Target, a Peptidase M15A C-terminal domain-containing protein from Actinomycetes: MTAEAAEDFSQASLFIRSCSFAETHFGLNVNECNAPGAPARWGPVTPGAHSPNSFHYRGRAADLVGSEADMQRFVRWAIDTHLGELAELIHNPGGSVDSGHRVPPSFWGSAWGRHKGHVHFAI

Starting nanobody, numbered sequentially along the chain: DVQLVESGGGLVQPGGSLRLSCAASGRTFSIVGMGWFRQAPGKAREFVVAITIFGRIYDAVSLEGRFTISRDNAKNTVYLQINSLRPEDTAVYYCASAVAVNSLDDLGEEDFDYWGQGTLVTVSS

Here is the predicted structure of the unmutated complex.
């Protein structure tokens, strides 16, 4: 039997389940993610596009893209339900988290402006 | 404005350990992170380690974890513990502070707003 449609993430990490939820519930495209258990469509992680120590290269981050409303809804959901597990969550103007703490835009300085078109999500 | 004063440098033997201190004064409420750089003779200044106000630590990948940063929030002071000292660790060590984390997961000189004068560490037998 060829089973090419049914993905079952029920036993996956919180990170993978959250990316799947972003995709299925919020209609967001998941990009720049090569985490263990991630489907190929979420990758690749682009060489040279991120800093050398980026969570993207460590299989812990994804970039989520969609309508502004959907991105902001995801950010709100992630903060409301998983704040303590978030290593990084950044979306201008939707809000952001560093190391389990909500932080203001000034915390990120110039990086804040670089997150208008996507959500940076890491656990 | 923020002023940073390093201390604790000196002459040590290979294999030894040293603890550097950096005390911040002035507008310290604006600081979101503090860290350490070093500059060996004839080399560019390089990032060593930093810590944010929430305790997240940024390590230089090339330094193999021999450098440990800690923070005393009550004193606005960070410490650099250097273990298993090698002659190549000989450098001027600079403390720096940031009012924003401009680069997500890596920190360079451009991410730090205030700098100390440096303290010399010499490793020789």
């Amino acid at each position: 039997m060829t089973a090419e449609a049914a993905e079952d993430f029920s036993q996956a990490s919180l990170f993978i389940r959250s990316c799947s939820f972003a995709e299925t519930h919020f209609g967001l495209n998941v990009n720049e993610c090569n985490a263990p258990g991630a489907p190929a469509r979420w990758g690749p992680v682009t060489p040279g596009a991120h800093s050398p120590n980026s969570f993207h290269y460590r299989g812990r981050a994804a970039d989520l893209v969609g309508s502004e409303a959907d991105m902001q809804r995801f950010v709100r959901w992630a903060i409301d339900t998983h704040l303590g597990e978030l290593a990084e969550l950044i979306h201008n103007p939707g809000g952001s988290v560093d190391s389990g703490h909500r932080v203001p835009p000034s915390f990120w300085g110039s990086a804040w402006g670089r997150h208008k078109g996507h959500v940076h999500f890491a656990i | 404005d923020v002023q940073l004063v390093e201390s604790g440098g000196g002459l040590v033997q290979p294999g030894g350990s040293l603890r550097l201190s950096c005390a911040a004064s002035g507008r310290t409420f604006s600081i979101v992170g503090m860290g350490w750089f070093r500059q060996a003779p004839g080399k560019a200044r390089e990032f060593v380690v930093a810590i944010t106000i929430f305790g997240r630590i940024y390590d230089a990948v090339s330094l193999e974890g021999r450098f440990t940063i800690s923070r005393d929030n009550a004193k606005n002071t960070v410490y650099l513990q250097i273990n298993s000292l090698r002659p190549e660790d000989t450098a001027v060590y600079y403390c720096a502070s940031a009012v924003a984390v401009n680069s997500l997961d890596d920190l360079g000189e451009e991410d730090f707003d205030y700098w100390g004068q440096g303290t010399l560490v010499t490793v020789s037998s």

All structures and binding effects here were model predictions, and experiments might show otherwise.

## Mutant 1: position 54

Changing F to Y at position 54, in CDR2, brought a predicted gain in binding. Both rings lay against target H101, V103 and F107, but tyrosine also reached target D98, whose carboxylate probably suited the added hydroxyl. The substitution was kept.

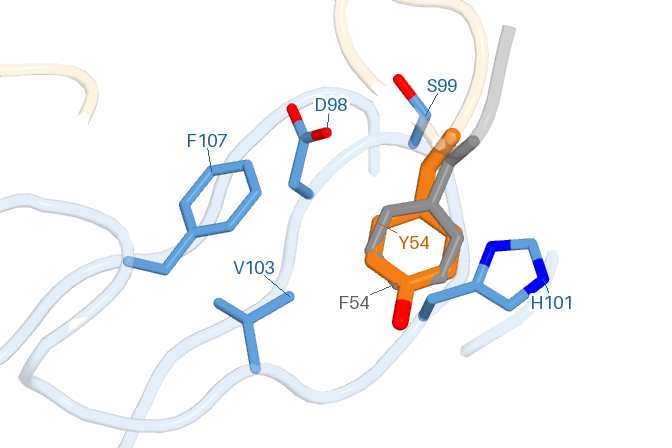
F to Y at position 54, with the old side chain gray, the new one orange, and target D98, H101, V103 and F107 blue. Each close-up shows one of several predicted models, with close polar atoms joined by dashes; the discussion ignores those that don't recur across predictions.

## Mutant 2: positions 54 and 103

Introducing Y to D at position 54 and S to G at position 103 sharply decreased predicted affinity, leaving no reliable binding pose. Aspartate removed the ring and placed negative charge near target D98, a plausible cause. Binder S103, in CDR3, had only grazed target R114, though glycine's flexibility may have contributed.

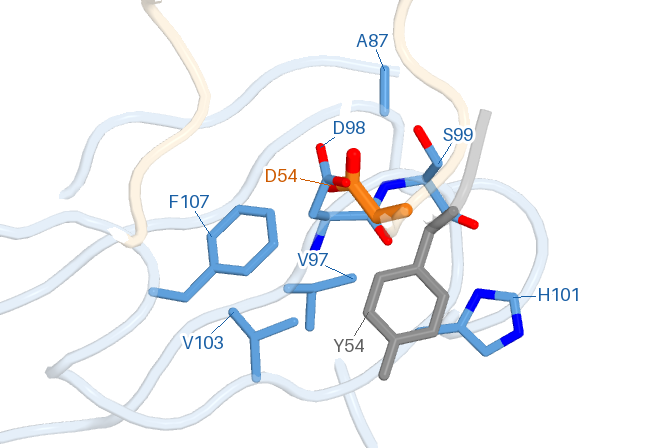
Y to D at position 54, laid onto the earlier pose, near target D98, H101, V103 and F107.

## Mutant 3: positions 100 and 104

Against the best design so far, A to V at position 100 with L to M at position 104 was predicted to bind far more poorly. In CDR3, A100 had skimmed target residues 106 to 109, while L104 nestled against target I90, W108 and H115. The mutant could not be placed confidently; crowding by valine or losing leucine's shape could have been responsible.

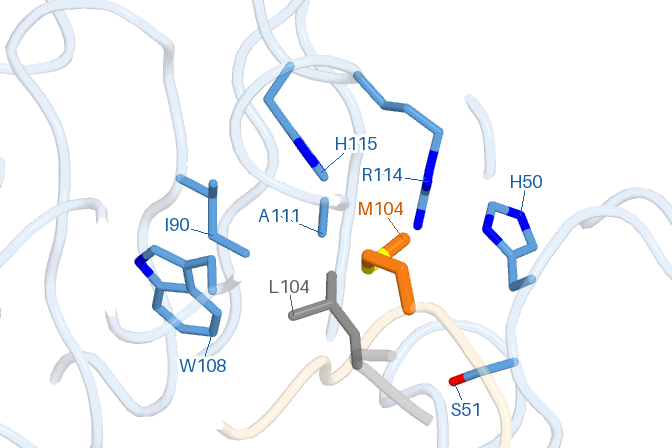
L to M at position 104, near target I90, W108 and H115.

## Mutant 4: position 54

The mutant with Y to R at position 54 showed a large loss in computed affinity. Although arginine might have paired with target D98, no dependable complex emerged. The patch around target V103 and F107 apparently needed a ring more than a charge.

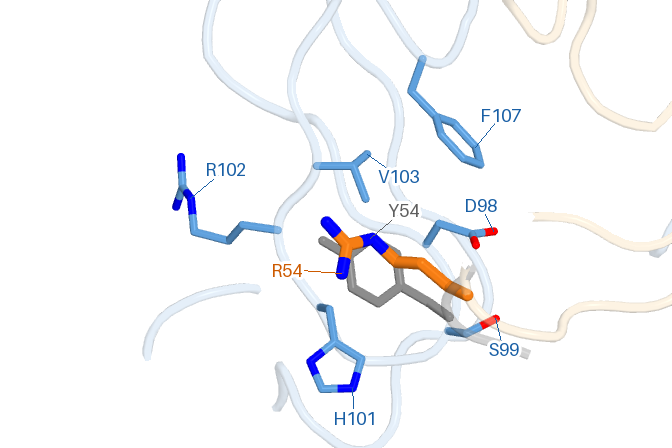
Y to R at position 54, near target D98, V103 and F107.

## Mutant 5: position 33

For G to L at position 33, in CDR1, the predicted consequence was stronger binding. Neither residue touched the target steadily, so direct contacts did not explain the gain, although binder V61 newly met target P52. Leucine was carried forward.

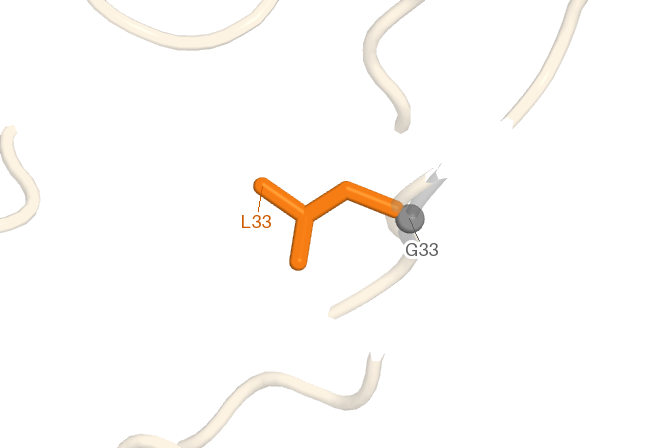
G to L at position 33, with no target residue close enough to draw.

## Mutant 6: position 105

Introducing D to E at position 105, in CDR3, left predicted affinity about the same. Aspartate had touched target S51 and S54, its backbone hydrogen-bonding to S51. The longer glutamate retained only the S51 packing and was not adopted.

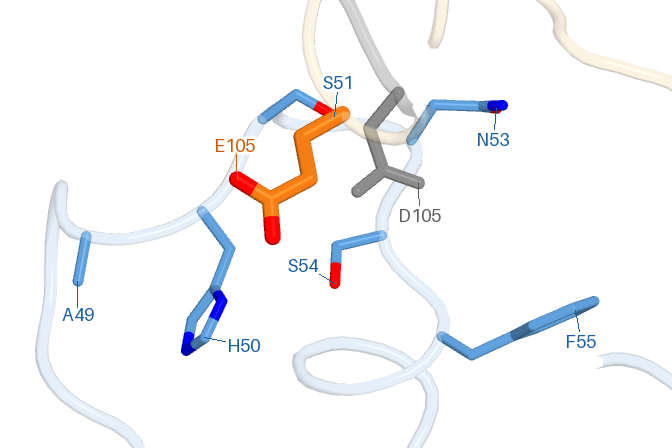
D to E at position 105, near target S51 and S54.

## Mutant 7: positions 106 and 107

Against the best design so far, D to P at position 106 with L to Y at position 107 was predicted to bind far better. Aspartate had rested on target S51, whereas proline only brushed target P52; neither residue at binder position 107 made steady contact.

Elsewhere, binder N102 gained a backbone hydrogen bond with target W108 and binder Y58 met target N53, while losses included binder D59's salt bridge to target R58. Proline may have stiffened CDR3 favorably, but neither substitution was tested alone. Both were kept.

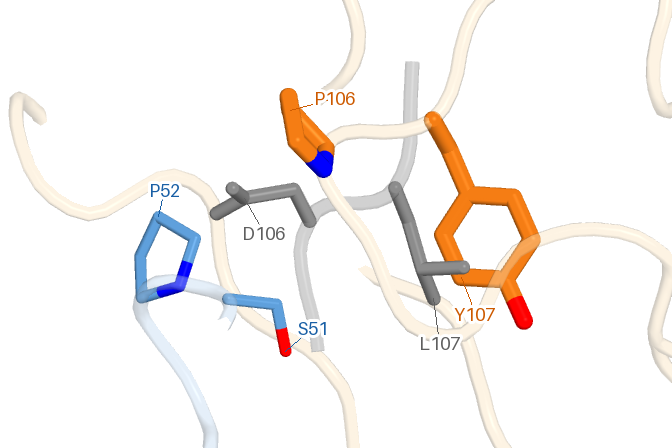
D to P at position 106 and L to Y at position 107, near target S51 and P52.

## Mutant 8: positions 57 and 59

The CDR2 mutant with I to T at position 57 and D to E at position 59 showed a large loss in modelled affinity. Binder I57 had grazed target N53, and D59 had hydrogen-bonded to it through its own backbone. Neither replacement held a steady contact, and binder T52 and Y54 stopped packing against target D98, suggesting a shifted loop.

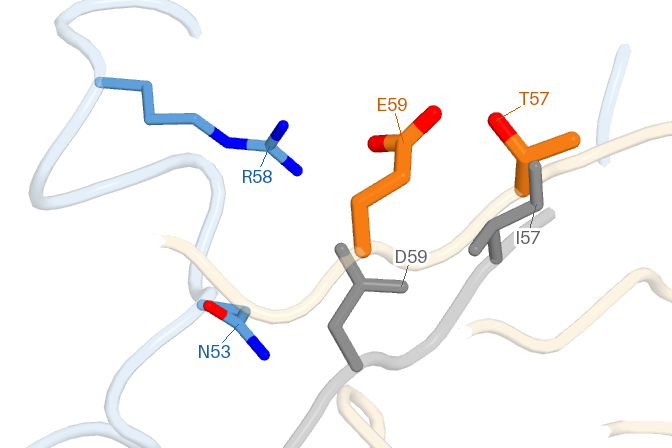
I to T at position 57 and D to E at position 59, near target N53 and R58.

## Mutant 9: position 56

Changing R to F at position 56, in CDR2, brought a predicted loss in binding. Arginine had formed a salt bridge with target E88 and a hydrogen bond to the backbone of target N53. Phenylalanine still touched target F55 and added contacts with target A87 and S99, but these apparently could not replace the lost interactions.

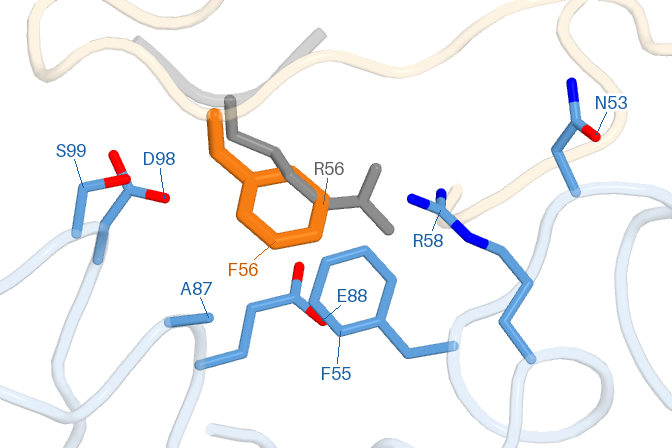
R to F at position 56, near target N53, F55 and E88.

## Mutant 10: positions 105 and 110

Introducing D to E at position 105 and E to D at position 110 left computed affinity essentially unchanged. Either acid at 105 lay against target S51, P52 and N53, while binder position 110 made no steady contact. Neither substitution was kept.

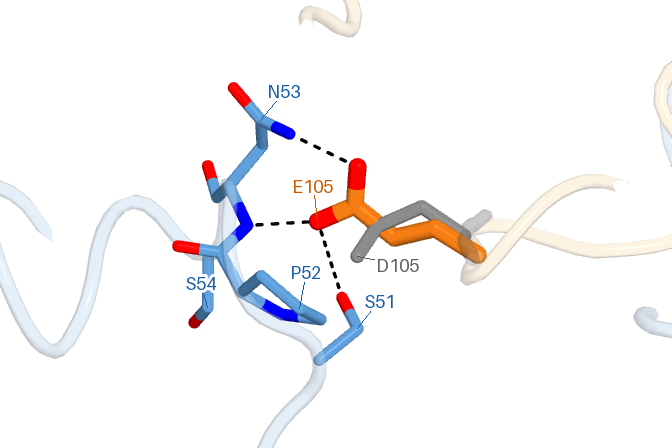
D to E at position 105, near target S51, P52 and N53.

## Mutant 11: position 105

Alone, D to E at position 105 was predicted to roughly match the best design so far. Glutamate preserved the hydrogen bond to the backbone of target N53 and added one to its side chain. The extra bond brought no evident benefit, and aspartate stayed.

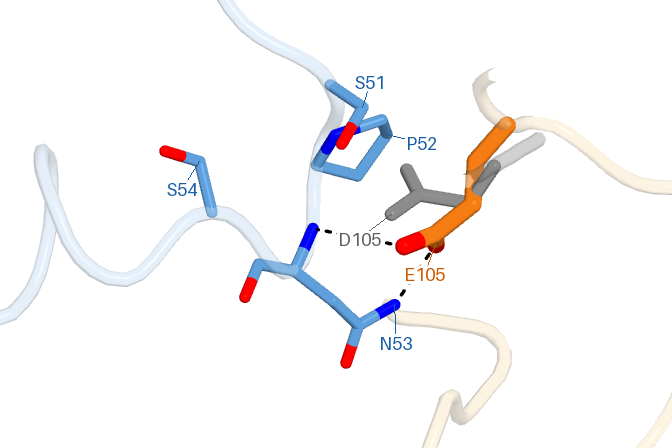
D to E at position 105, beside target residues S51 to S54.

## Mutant 12: position 58

The mutant with Y to N at position 58 showed no clear change in predicted affinity. Tyrosine had leaned on target N53, which asparagine only skimmed. Binder R56 rearranged and gained a salt bridge with target D98, perhaps compensating. Tyrosine was retained.

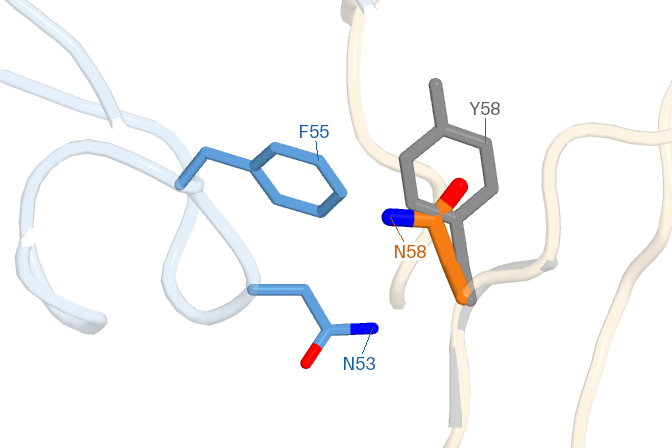
Y to N at position 58, with the old binder laid onto the new pose, near target N53 and F55.

## Mutant 13: position 101

For V to W at position 101, in CDR3, the predicted consequence was much weaker binding. Valine had fitted against target F107 and W108, bonding backbone to backbone with F107. Tryptophan gave no trustworthy pose, probably because its bulk prevented that close approach.

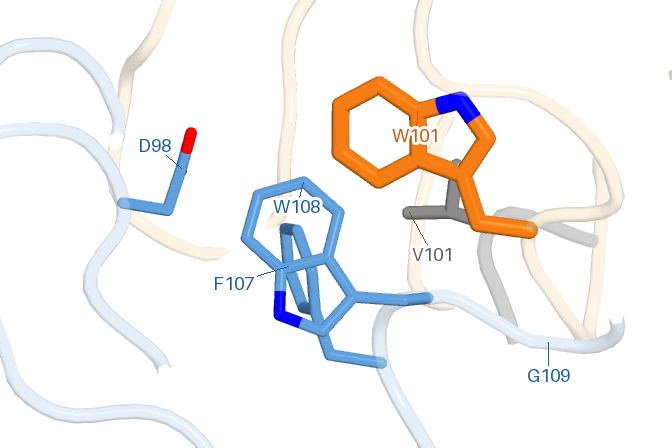
V to W at position 101, near target F107 and W108.

## Mutant 14: position 56

Introducing R to D at position 56 greatly decreased predicted affinity. The salt bridge vanished, and aspartate sat near the like charges of target E88 and D98. Repulsion would explain why it cost more than neutral phenylalanine had.

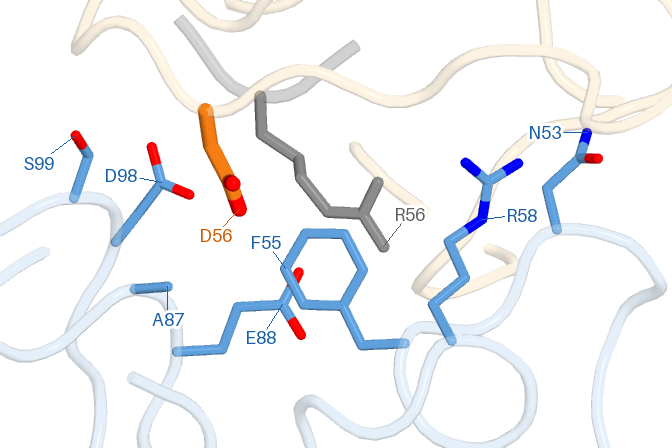
R to D at position 56, near target F55, E88 and D98.

## Mutant 15: positions 52 and 101

Against the best design so far, T to D at position 52 with V to L at position 101 was predicted to bind far worse, with no convincing pose. Binder T52, in CDR2, had hydrogen-bonded to target D98 and touched target F107. Aspartate may have repelled D98, and leucine may have crowded valine's site, but the effects were not separated.

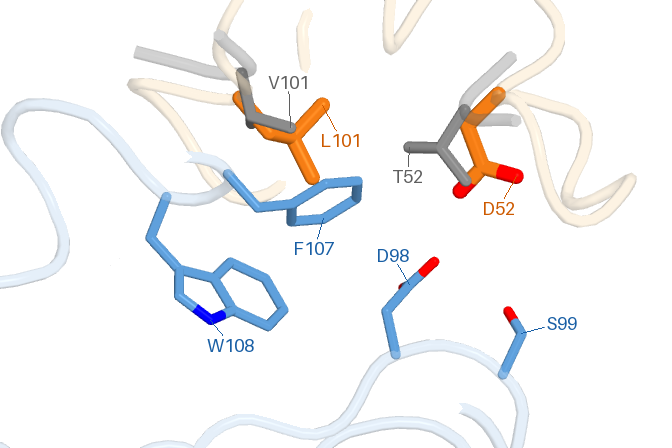
T to D at position 52 and V to L at position 101, near target D98, F107 and W108.

## The resulting design

The best design overall was mutant 7: DVQLVESGGGLVQPGGSLRLSCAASGRTFSIVLMGWFRQAPGKAREFVVAITIYGRIYDAVSLEGRFTISRDNAKNTVYLQINSLRPEDTAVYYCASAVAVNSLDPYGEEDFDYWGQGTLVTVSS

It combined G to L at position 33, F to Y at position 54, D to P at position 106 and L to Y at position 107. Its interface was modelled confidently, and its predicted binding was far better than the starting nanobody's.

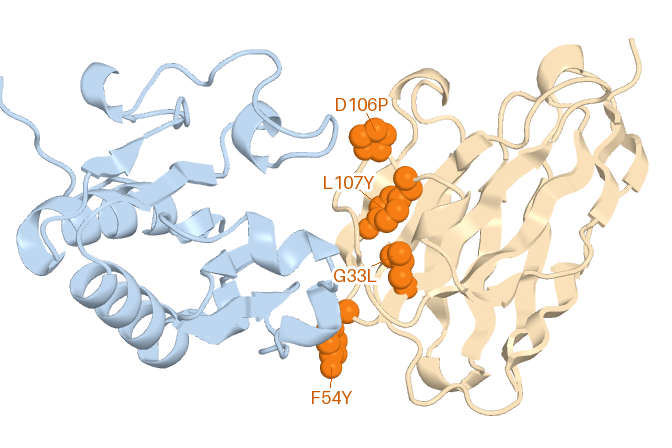
The final complex, with the target pale blue, the binder pale orange and the substituted side chains as orange spheres.

The predictions favored a binder that gathered V32, T52, Y54 and V101 around target F107. Position 54 suited an aromatic ring, preferably tyrosine; position 101 a compact hydrophobic residue; and position 56 a positive charge facing target E88. Binder N102 hydrogen-bonded along target W108 to R114, while binder D59 and D105 held target N53. Position 105 accepted either acid, and position 58 tolerated asparagine. Binder L33 and the P106 and Y107 pair helped despite little direct contact.

The predictions disfavored charge at binder position 54, bulk at 101 and, strongly, an acid at 56. Paired substitutions also suggested caution with an acid at 52 and with even conservative changes at 57, 59, 100 and 104.